Mutating a nanobody against an SgcJ/EcaC family oxidoreductase

An arginine lies among the largely nonpolar side chains of a site on our target, an SgcJ/EcaC family oxidoreductase from Actinomycetes. The binder facing it is a nanobody of 123 residues. All structures and binding outcomes here come from computation, not measurement.

Target sequence: MSVTTEVVADAVRAVFDELSRTWAAGDGDGFAAHFADDATVVLPGAHLPSRDAIRAGMTAAFAGPLKGTSRSHQVLSARALGTDAAVVVTDSRTEFAGSPGPAEWATWVFTRRDDRWLVAAYHGCPQASA

Starting nanobody: QVQLQESGGGLVQAGGSLRVSCAASGRTLRYYTMAWFRQAPGKEREFLAAMYPTGSTEYGDSVRGRFTISRDYAKNSVDLQLDGLRPEDTAVYYCAAAHYWIAGLSESSVDYWGQGTQVTVSS

A model of the two together, with the target as the first chain:
């Protein structure tokens, strides 16, 4: 069975909606539930090498620097890698108390397991001059 | 090229106060967490305080209640007010900037460091 770009984009959009919802709720457990157990997050100054590290790091962030923020994702591309993986690029934006904030480009790797799409890897970087 | 420049260090008597300031040059760090660390002789760099882009703050346990981080909008700077100073506060004080996601800043999480400013507290 082949997986088209449009099928992958629809499936991952649902995950991004949940990532945005749990972020806005400050819900580190709910946020991390969308990551594979060995998933990684990389950003400037941080390497979170597992779902447990992601849960702990995001829980701490939602209690501190990310408190009261929201985050949205616009899918720029989504591409299947066989039947059970995808690479996705987003324009992702964080808002501070309803005001525009930083914009990042991010590459995501998704894995499909038991009909669920889970994040296997995230790497984000600031857009230039953002 | 970003440069962080601290100012306001010097010599002060125990029990006194001092204000150190940090300004960025080269480009704006609008969406960065701004932070202060210090390094006493023979010790590792110690986190003191952070101001997140949301305006909220965090303090290290050793300085909570004595040090206050603030923003001076007229000077476009992030300042650390040092009150109730003691000889053990003698250190080089470093301005730092870090990615806004990171809670619990450590030396490895910092993107940009200043050169430091010496604070010396005499008995």
């Amino acid at each position: 069975m082949s997986v088209t770009t449009e099928v992958v984009a629809d499936a991952v959009r649902a995950v991004f909606d949940e990532l945005s919802r749990t972020w806005a709720a400050g819900d580190g457990d709910g946020f991390a539930a969308h990551f594979a157990d060995d998933a990684t997050v990389v950003l400037p100054g941080a390497h979170l090498p597992s779902r447990d590290a992601i849960r702990a790091g995001m829980t701490a962030a939602f209690a501190g620097p990310l408190k009261g923020t929201s985050r949205s994702h616009q899918v720029l591309s989504a591409r299947a890698l066989g039947t059970d993986a995808a690479v996705v690029v987003t324009d992702s934006r964080t808002e501070f108390a309803g005001s525009p904030g930083p914009a990042e480009w991010a590459t995501w790797v998704f894995t499909r397991r038991d009909d669920r799409w889970l994040v296997a890897a995230y790497h984000g970087c600031p857009q230039a001059s953002a | 090229q970003v440069q962080l420049q601290e100012s306001g260090g010097g010599l002060v008597q125990a029990g006194g106060s001092l204000r150190v300031s940090c300004a960025a040059s080269g480009r704006t760090l609008r969406y960065y967490t701004m932070a202060w660390f210090r390094q006493a002789p023979g010790k590792e760099r110690e986190f003191l305080a952070a101001m997140y882009p949301t305006g909220s703050t965090e303090y290290g346990d050793s300085v909570r209640g004595r040090f206050t981080i603030s923003r001076d909008y007229a000077k476009n700077s992030v300042d650390l007010q040092l009150d109730g100073l003691r000889p053990e506060d003698t250190a080089v004080y470093y301005c730092a900037a870090a990615h806004y996601w990171i809670a619990g800043l450590s030396e490895s999480s910092v993107d940009y460091w200043g050169q430091g400013t010496q604070v010396t507290v005499s008995s």

Numbering runs sequentially along each chain, not by an antibody scheme. The nanobody meets the target through Y31 in CDR1, Y52, P53 and T54 in CDR2, and H99 to A103 in CDR3. Each variant adds one mutation to the incumbent, the best design so far, and is compared with it.

1. We begin with D to Q at position 111 in CDR3, where the aspartate only grazes target P44. Against the target, this variant is predicted to perform better than the starting design, and it becomes the incumbent. Q111 rests against P44, perhaps because a longer, uncharged side chain reaches the proline ring more comfortably.

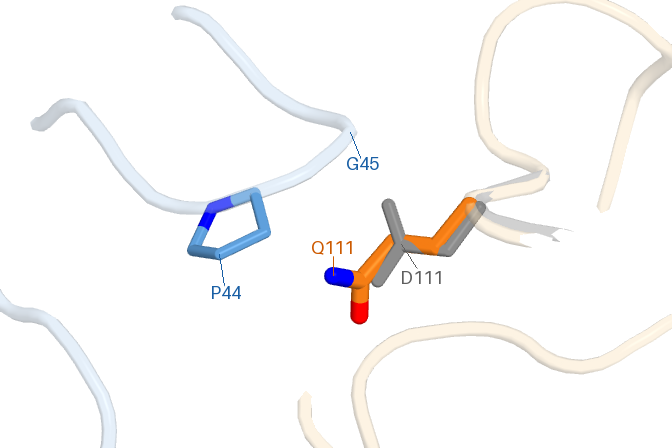
D to Q at position 111 beside target P44 and G45, with the old side chain gray, the new one orange and target residues blue. Each close-up shows one of several predicted models, with close polar atoms joined by dashes; the text follows the consensus of the predictions, so the two can differ.

2. Next is Y to W at position 100 in CDR3. The tyrosine lies against target L66, T94, F96, P102 and E104, and hydrogen bonds to R71, T94 and E104. The model suggests that the mutation leaves affinity far lower than before. W100 keeps most of the packing and reaches target W23, but the hydrogen bonds vanish, as does the incumbent's bond from H99 to target E104. Extra ring surface apparently cannot replace the hydroxyl.

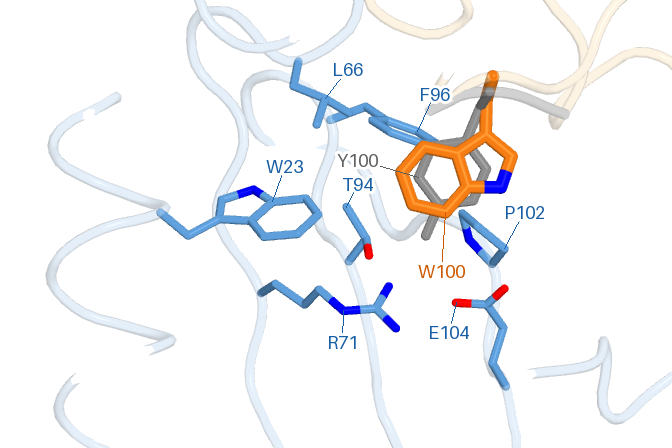
Y to W at position 100, with target W23, L66, R71, T94, F96 and E104.

3. A to G at position 103 removes a CDR3 methyl group that sits against target A60 and P65. By prediction, this may render the binder less potent at binding than the incumbent. G103 merely brushes target A61 and P65, and binder H99 loses its hydrogen bond. Glycine probably leaves a gap and loosens the loop.

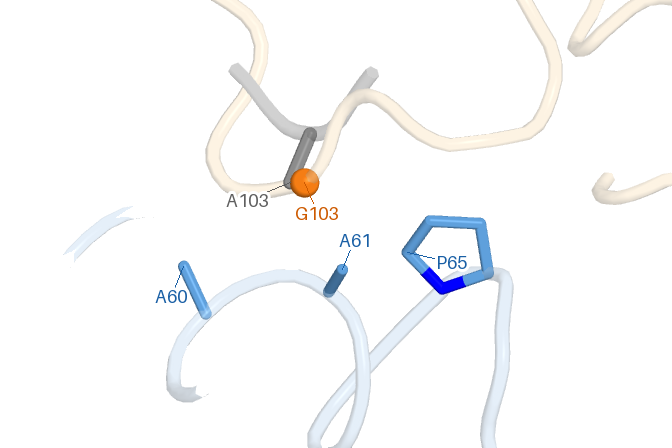
A to G at position 103, with target A60, A61 and P65.

4. Consider R to S at position 27 in CDR1, where the arginine skims target A128 and S129. My guess from the modelling is that binding is essentially unchanged, so R27 stays. The serine faintly touches target A130, and binder Y31 loses contact with target F96. Such glancing contacts with the target's tail seem to contribute little.

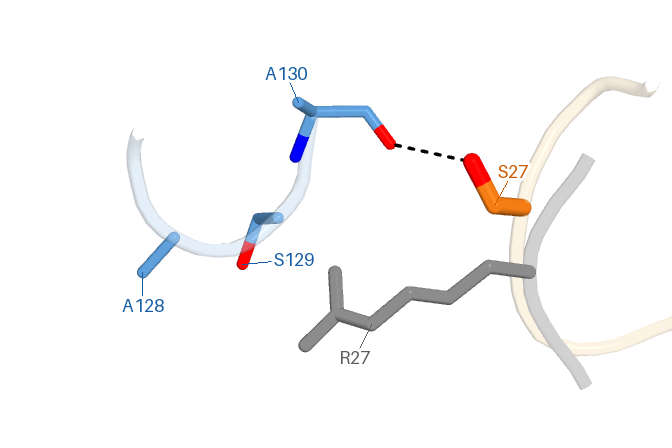
R to S at position 27, with target A128, S129 and A130.

5. H to M at position 99 replaces a CDR3 residue that leans on target L43 and P44 and hydrogen bonds to E104. This variant is computed to perform far worse than the incumbent. M99 meets target P126 instead, while binder W101 trades target W23 and M58 for P44 and E104. The histidine may therefore help seat its neighbour.

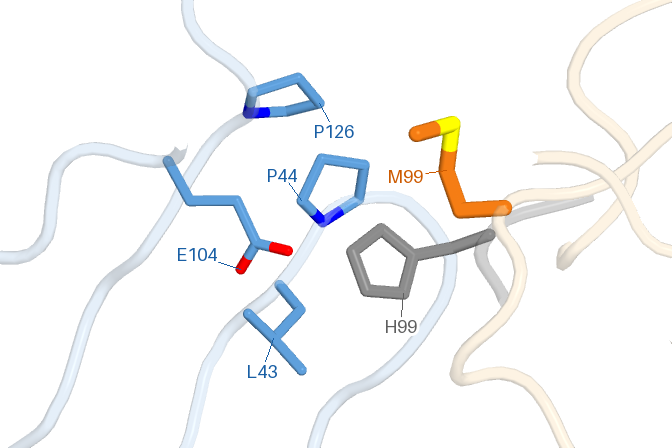
H to M at position 99, with target L43, P44, E104 and P126.

6. Now take I to S at position 102 in CDR3, where the isoleucine covers target L43, G45 and A46. The model puts affinity much lower than before. S102 makes only a passing contact with target P65, binder H99 loses its hydrogen bond, and binder Q111 leaves target P44. A small polar side chain presumably cannot cover this nonpolar patch.

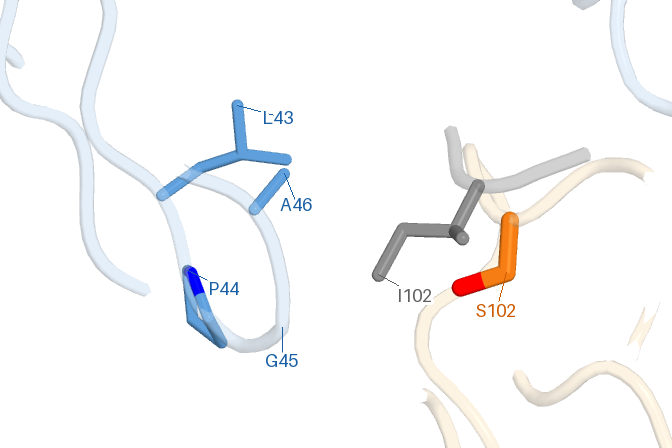
I to S at position 102, with target L43, P44, G45 and A46.

7. Y to L at position 100 puts an aliphatic side chain in place of the tyrosine bonded to target R71, T94 and E104. The prediction is that this may make the binder far less potent at binding. Leucine still touches target L66, T94, F96 and P102 but forms no hydrogen bonds, and binder I102 slips off target L43 and G45. Nonpolar contact alone seems insufficient.

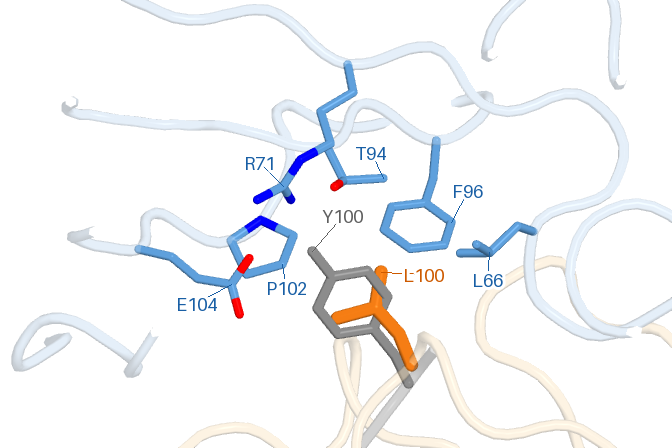
Y to L at position 100, with target L66, R71, T94, F96 and E104.

8. In CDR1, Y to W at position 31 enlarges a ring lying against target F96, G101 and P102. I expect from the model that binding stays about the same, and the mutation is not kept. W31 adds target P100 to those contacts, while binder H99 loses its hydrogen bond. Gain and loss may cancel.

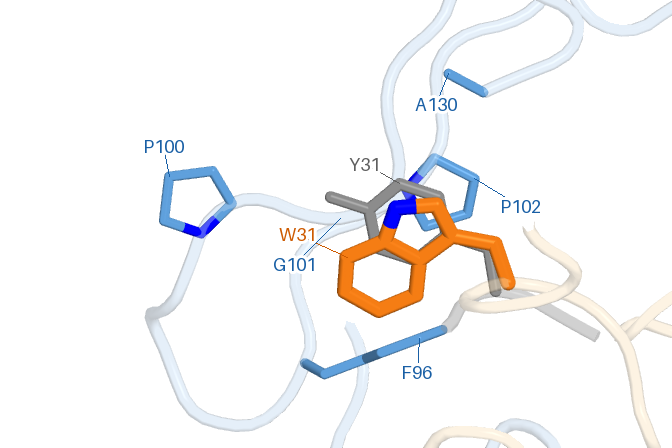
Y to W at position 31, with target F96, P100, G101 and P102.

9. R to Q at position 27 returns to the arginine that brushes target A128 and S129. This variant is predicted to perform on par with the incumbent, which stays. Q27 hydrogen bonds to S129, but a bond near the end of the target chain, probably competing with water, may be worth little.

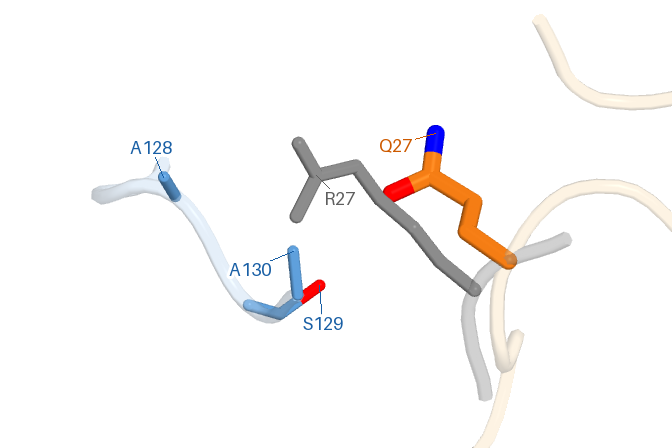
R to Q at position 27, with target A128, S129 and A130.

10. Y to M at position 100 substitutes a flexible side chain for the tyrosine that bonds to target R71, T94 and E104. The model suggests that affinity falls a long way. Methionine keeps the same partners as leucine and likewise makes no hydrogen bonds, which is the likely cost. A new bond from binder Y31 to the backbone of target P100 does not make up for it.

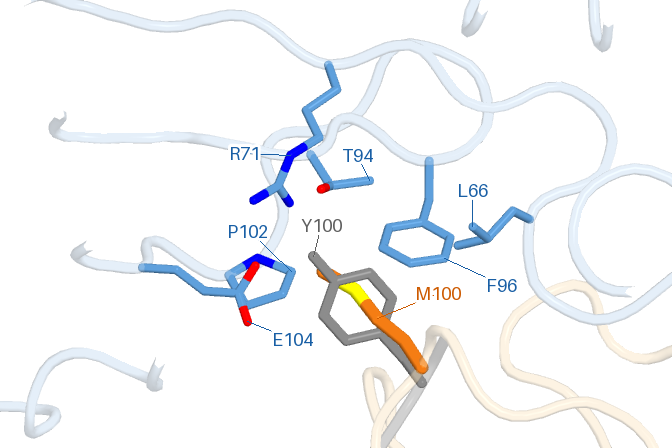
Y to M at position 100, with target L66, R71, T94, F96 and E104.

11. Y to D at position 100 brings a negative charge to where the tyrosine engages target R71, T94 and E104. As computed, this may render the binder much less potent at binding. D100 retains only target L66 and F96 and sits close to the like charge of E104. Repulsion may add to the damage, although uncharged replacements also fare badly.

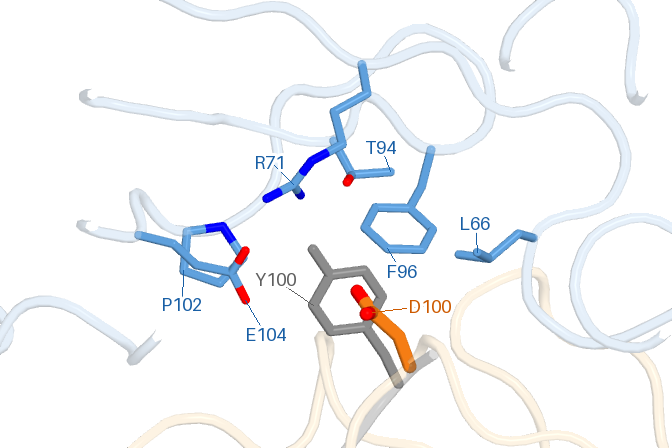
Y to D at position 100, with target L66, R71, T94, F96 and E104.

12. In CDR2, Y to E at position 52 replaces a ring resting on target G64 and P65. My guess, following the prediction, is that this greatly weakens binding. E52 keeps P65 but not G64, and binder T54, W101 and I102 lose target F96, L66 and L43 respectively. A flat ring probably suits this glycine and proline surface and steadies the wider interface.

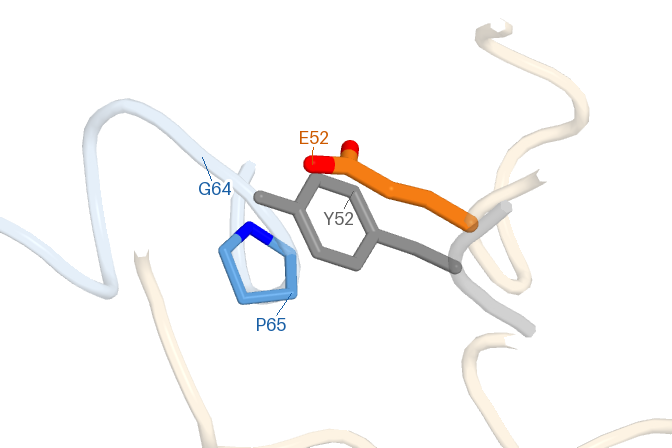
Y to E at position 52, with target G64 and P65.

13. T to D at position 28 alters a CDR1 residue with no lasting target contact. The variant performs, by prediction, about as well as the incumbent and is not carried forward. The aspartate finds no steady partner either, which probably explains the indifference.

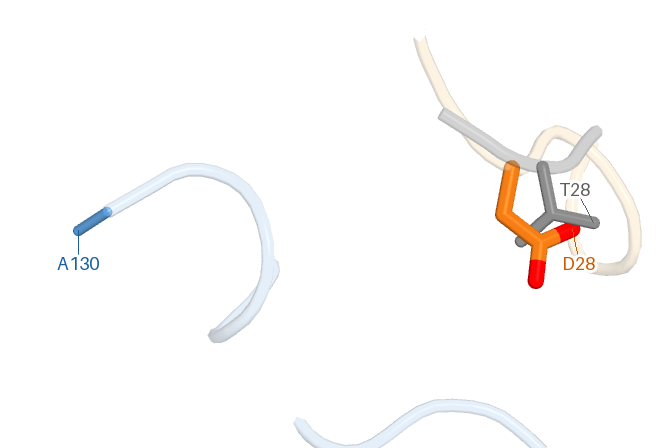
T to D at position 28, with target A130.

14. Y to H at position 31 shrinks the ring that meets target F96, G101 and P102. The model suggests that this leaves affinity higher than before, and the variant, which also carries Q111, becomes the incumbent. H31 keeps G101 and P102, gives up F96 and gains no partner, so the contacts do not explain the improvement.

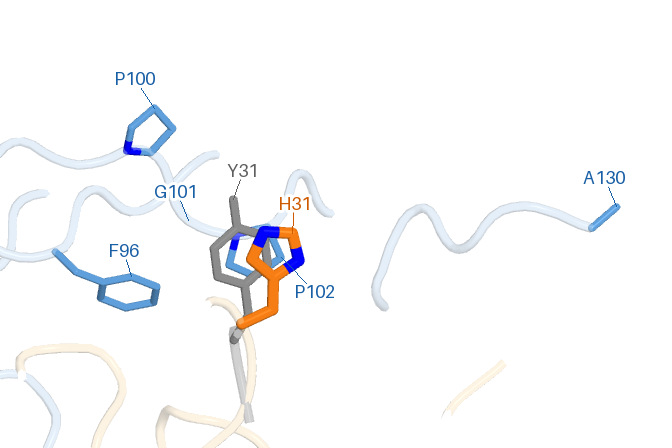
Y to H at position 31, with target F96, P100, G101 and P102.

15. P to E at position 53 changes a CDR2 proline that sits against target F96. Relative to the new incumbent, this may render the binder less potent in predicted binding. E53 still touches F96, so the contacts offer no clear cause. Perhaps proline holds the loop in shape, or a charge is unwelcome beside the phenyl ring.

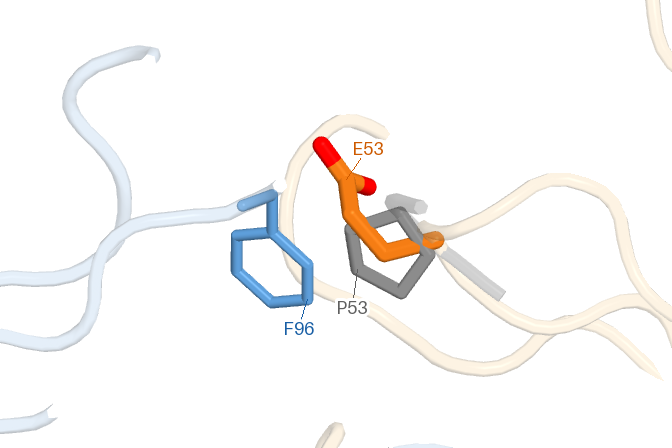
P to E at position 53, with target F96.

16. Y to Q at position 52 sets a neutral amide where the tyrosine covers target G64 and P65. My expectation from the model is that binding weakens sharply. Like glutamate, Q52 holds only P65, and binder I102 again loses target L43. Since charged and neutral replacements both suffer, the missing ring is a likelier cause than charge.

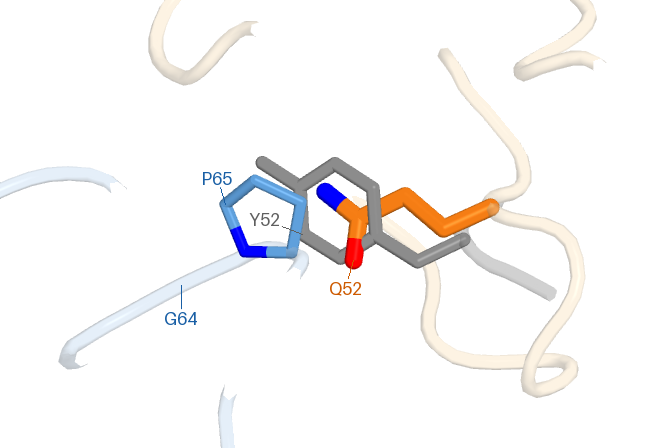
Y to Q at position 52, with target G64 and P65.

The best design overall carries D to Q at position 111 and Y to H at position 31. It is predicted to bind better than the starting nanobody, and its interface is modelled with confidence.

Final nanobody: QVQLQESGGGLVQAGGSLRVSCAASGRTLRHYTMAWFRQAPGKEREFLAAMYPTGSTEYGDSVRGRFTISRDYAKNSVDLQLDGLRPEDTAVYYCAAAHYWIAGLSESSVQYWGQGTQVTVSS

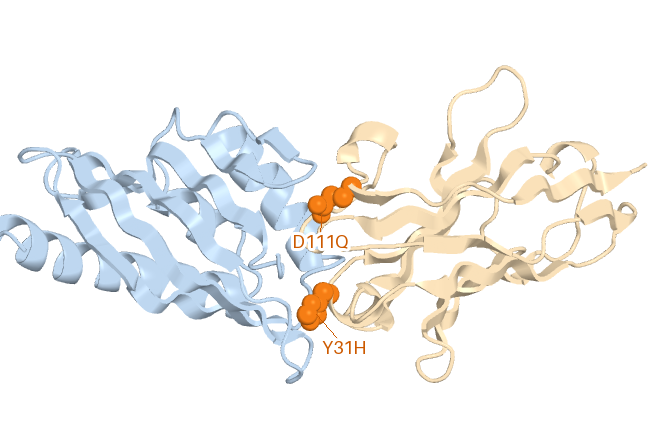
The whole final complex, with the target pale blue, the binder pale orange and the changed side chains H31 and Q111 as orange spheres.

What does this target want from a binder? The predictions favor a CDR3 that combines nonpolar packing with well-placed hydrogen bonds. Position 100 calls for tyrosine, which lies against target L66 and F96 while bonding to R71, T94 and E104. Position 99 prefers histidine to methionine, position 102 a substantial hydrophobic side chain such as isoleucine, and position 103 alanine to glycine. Binder W101 reaches target W23, M58 and Y122 and looks central, though no variant tests it.

In CDR2, the predictions favor the tyrosine ring at position 52 and proline at 53. They also favor glutamine at CDR3 position 111 and histidine at CDR1 position 31, while positions 27 and 28 are indifferent to the mutations tried. They argue against replacing Y100 with a larger, purely nonpolar or acidic residue, trimming the side chains at 102 and 103, or putting flexible polar residues at 52 and 53.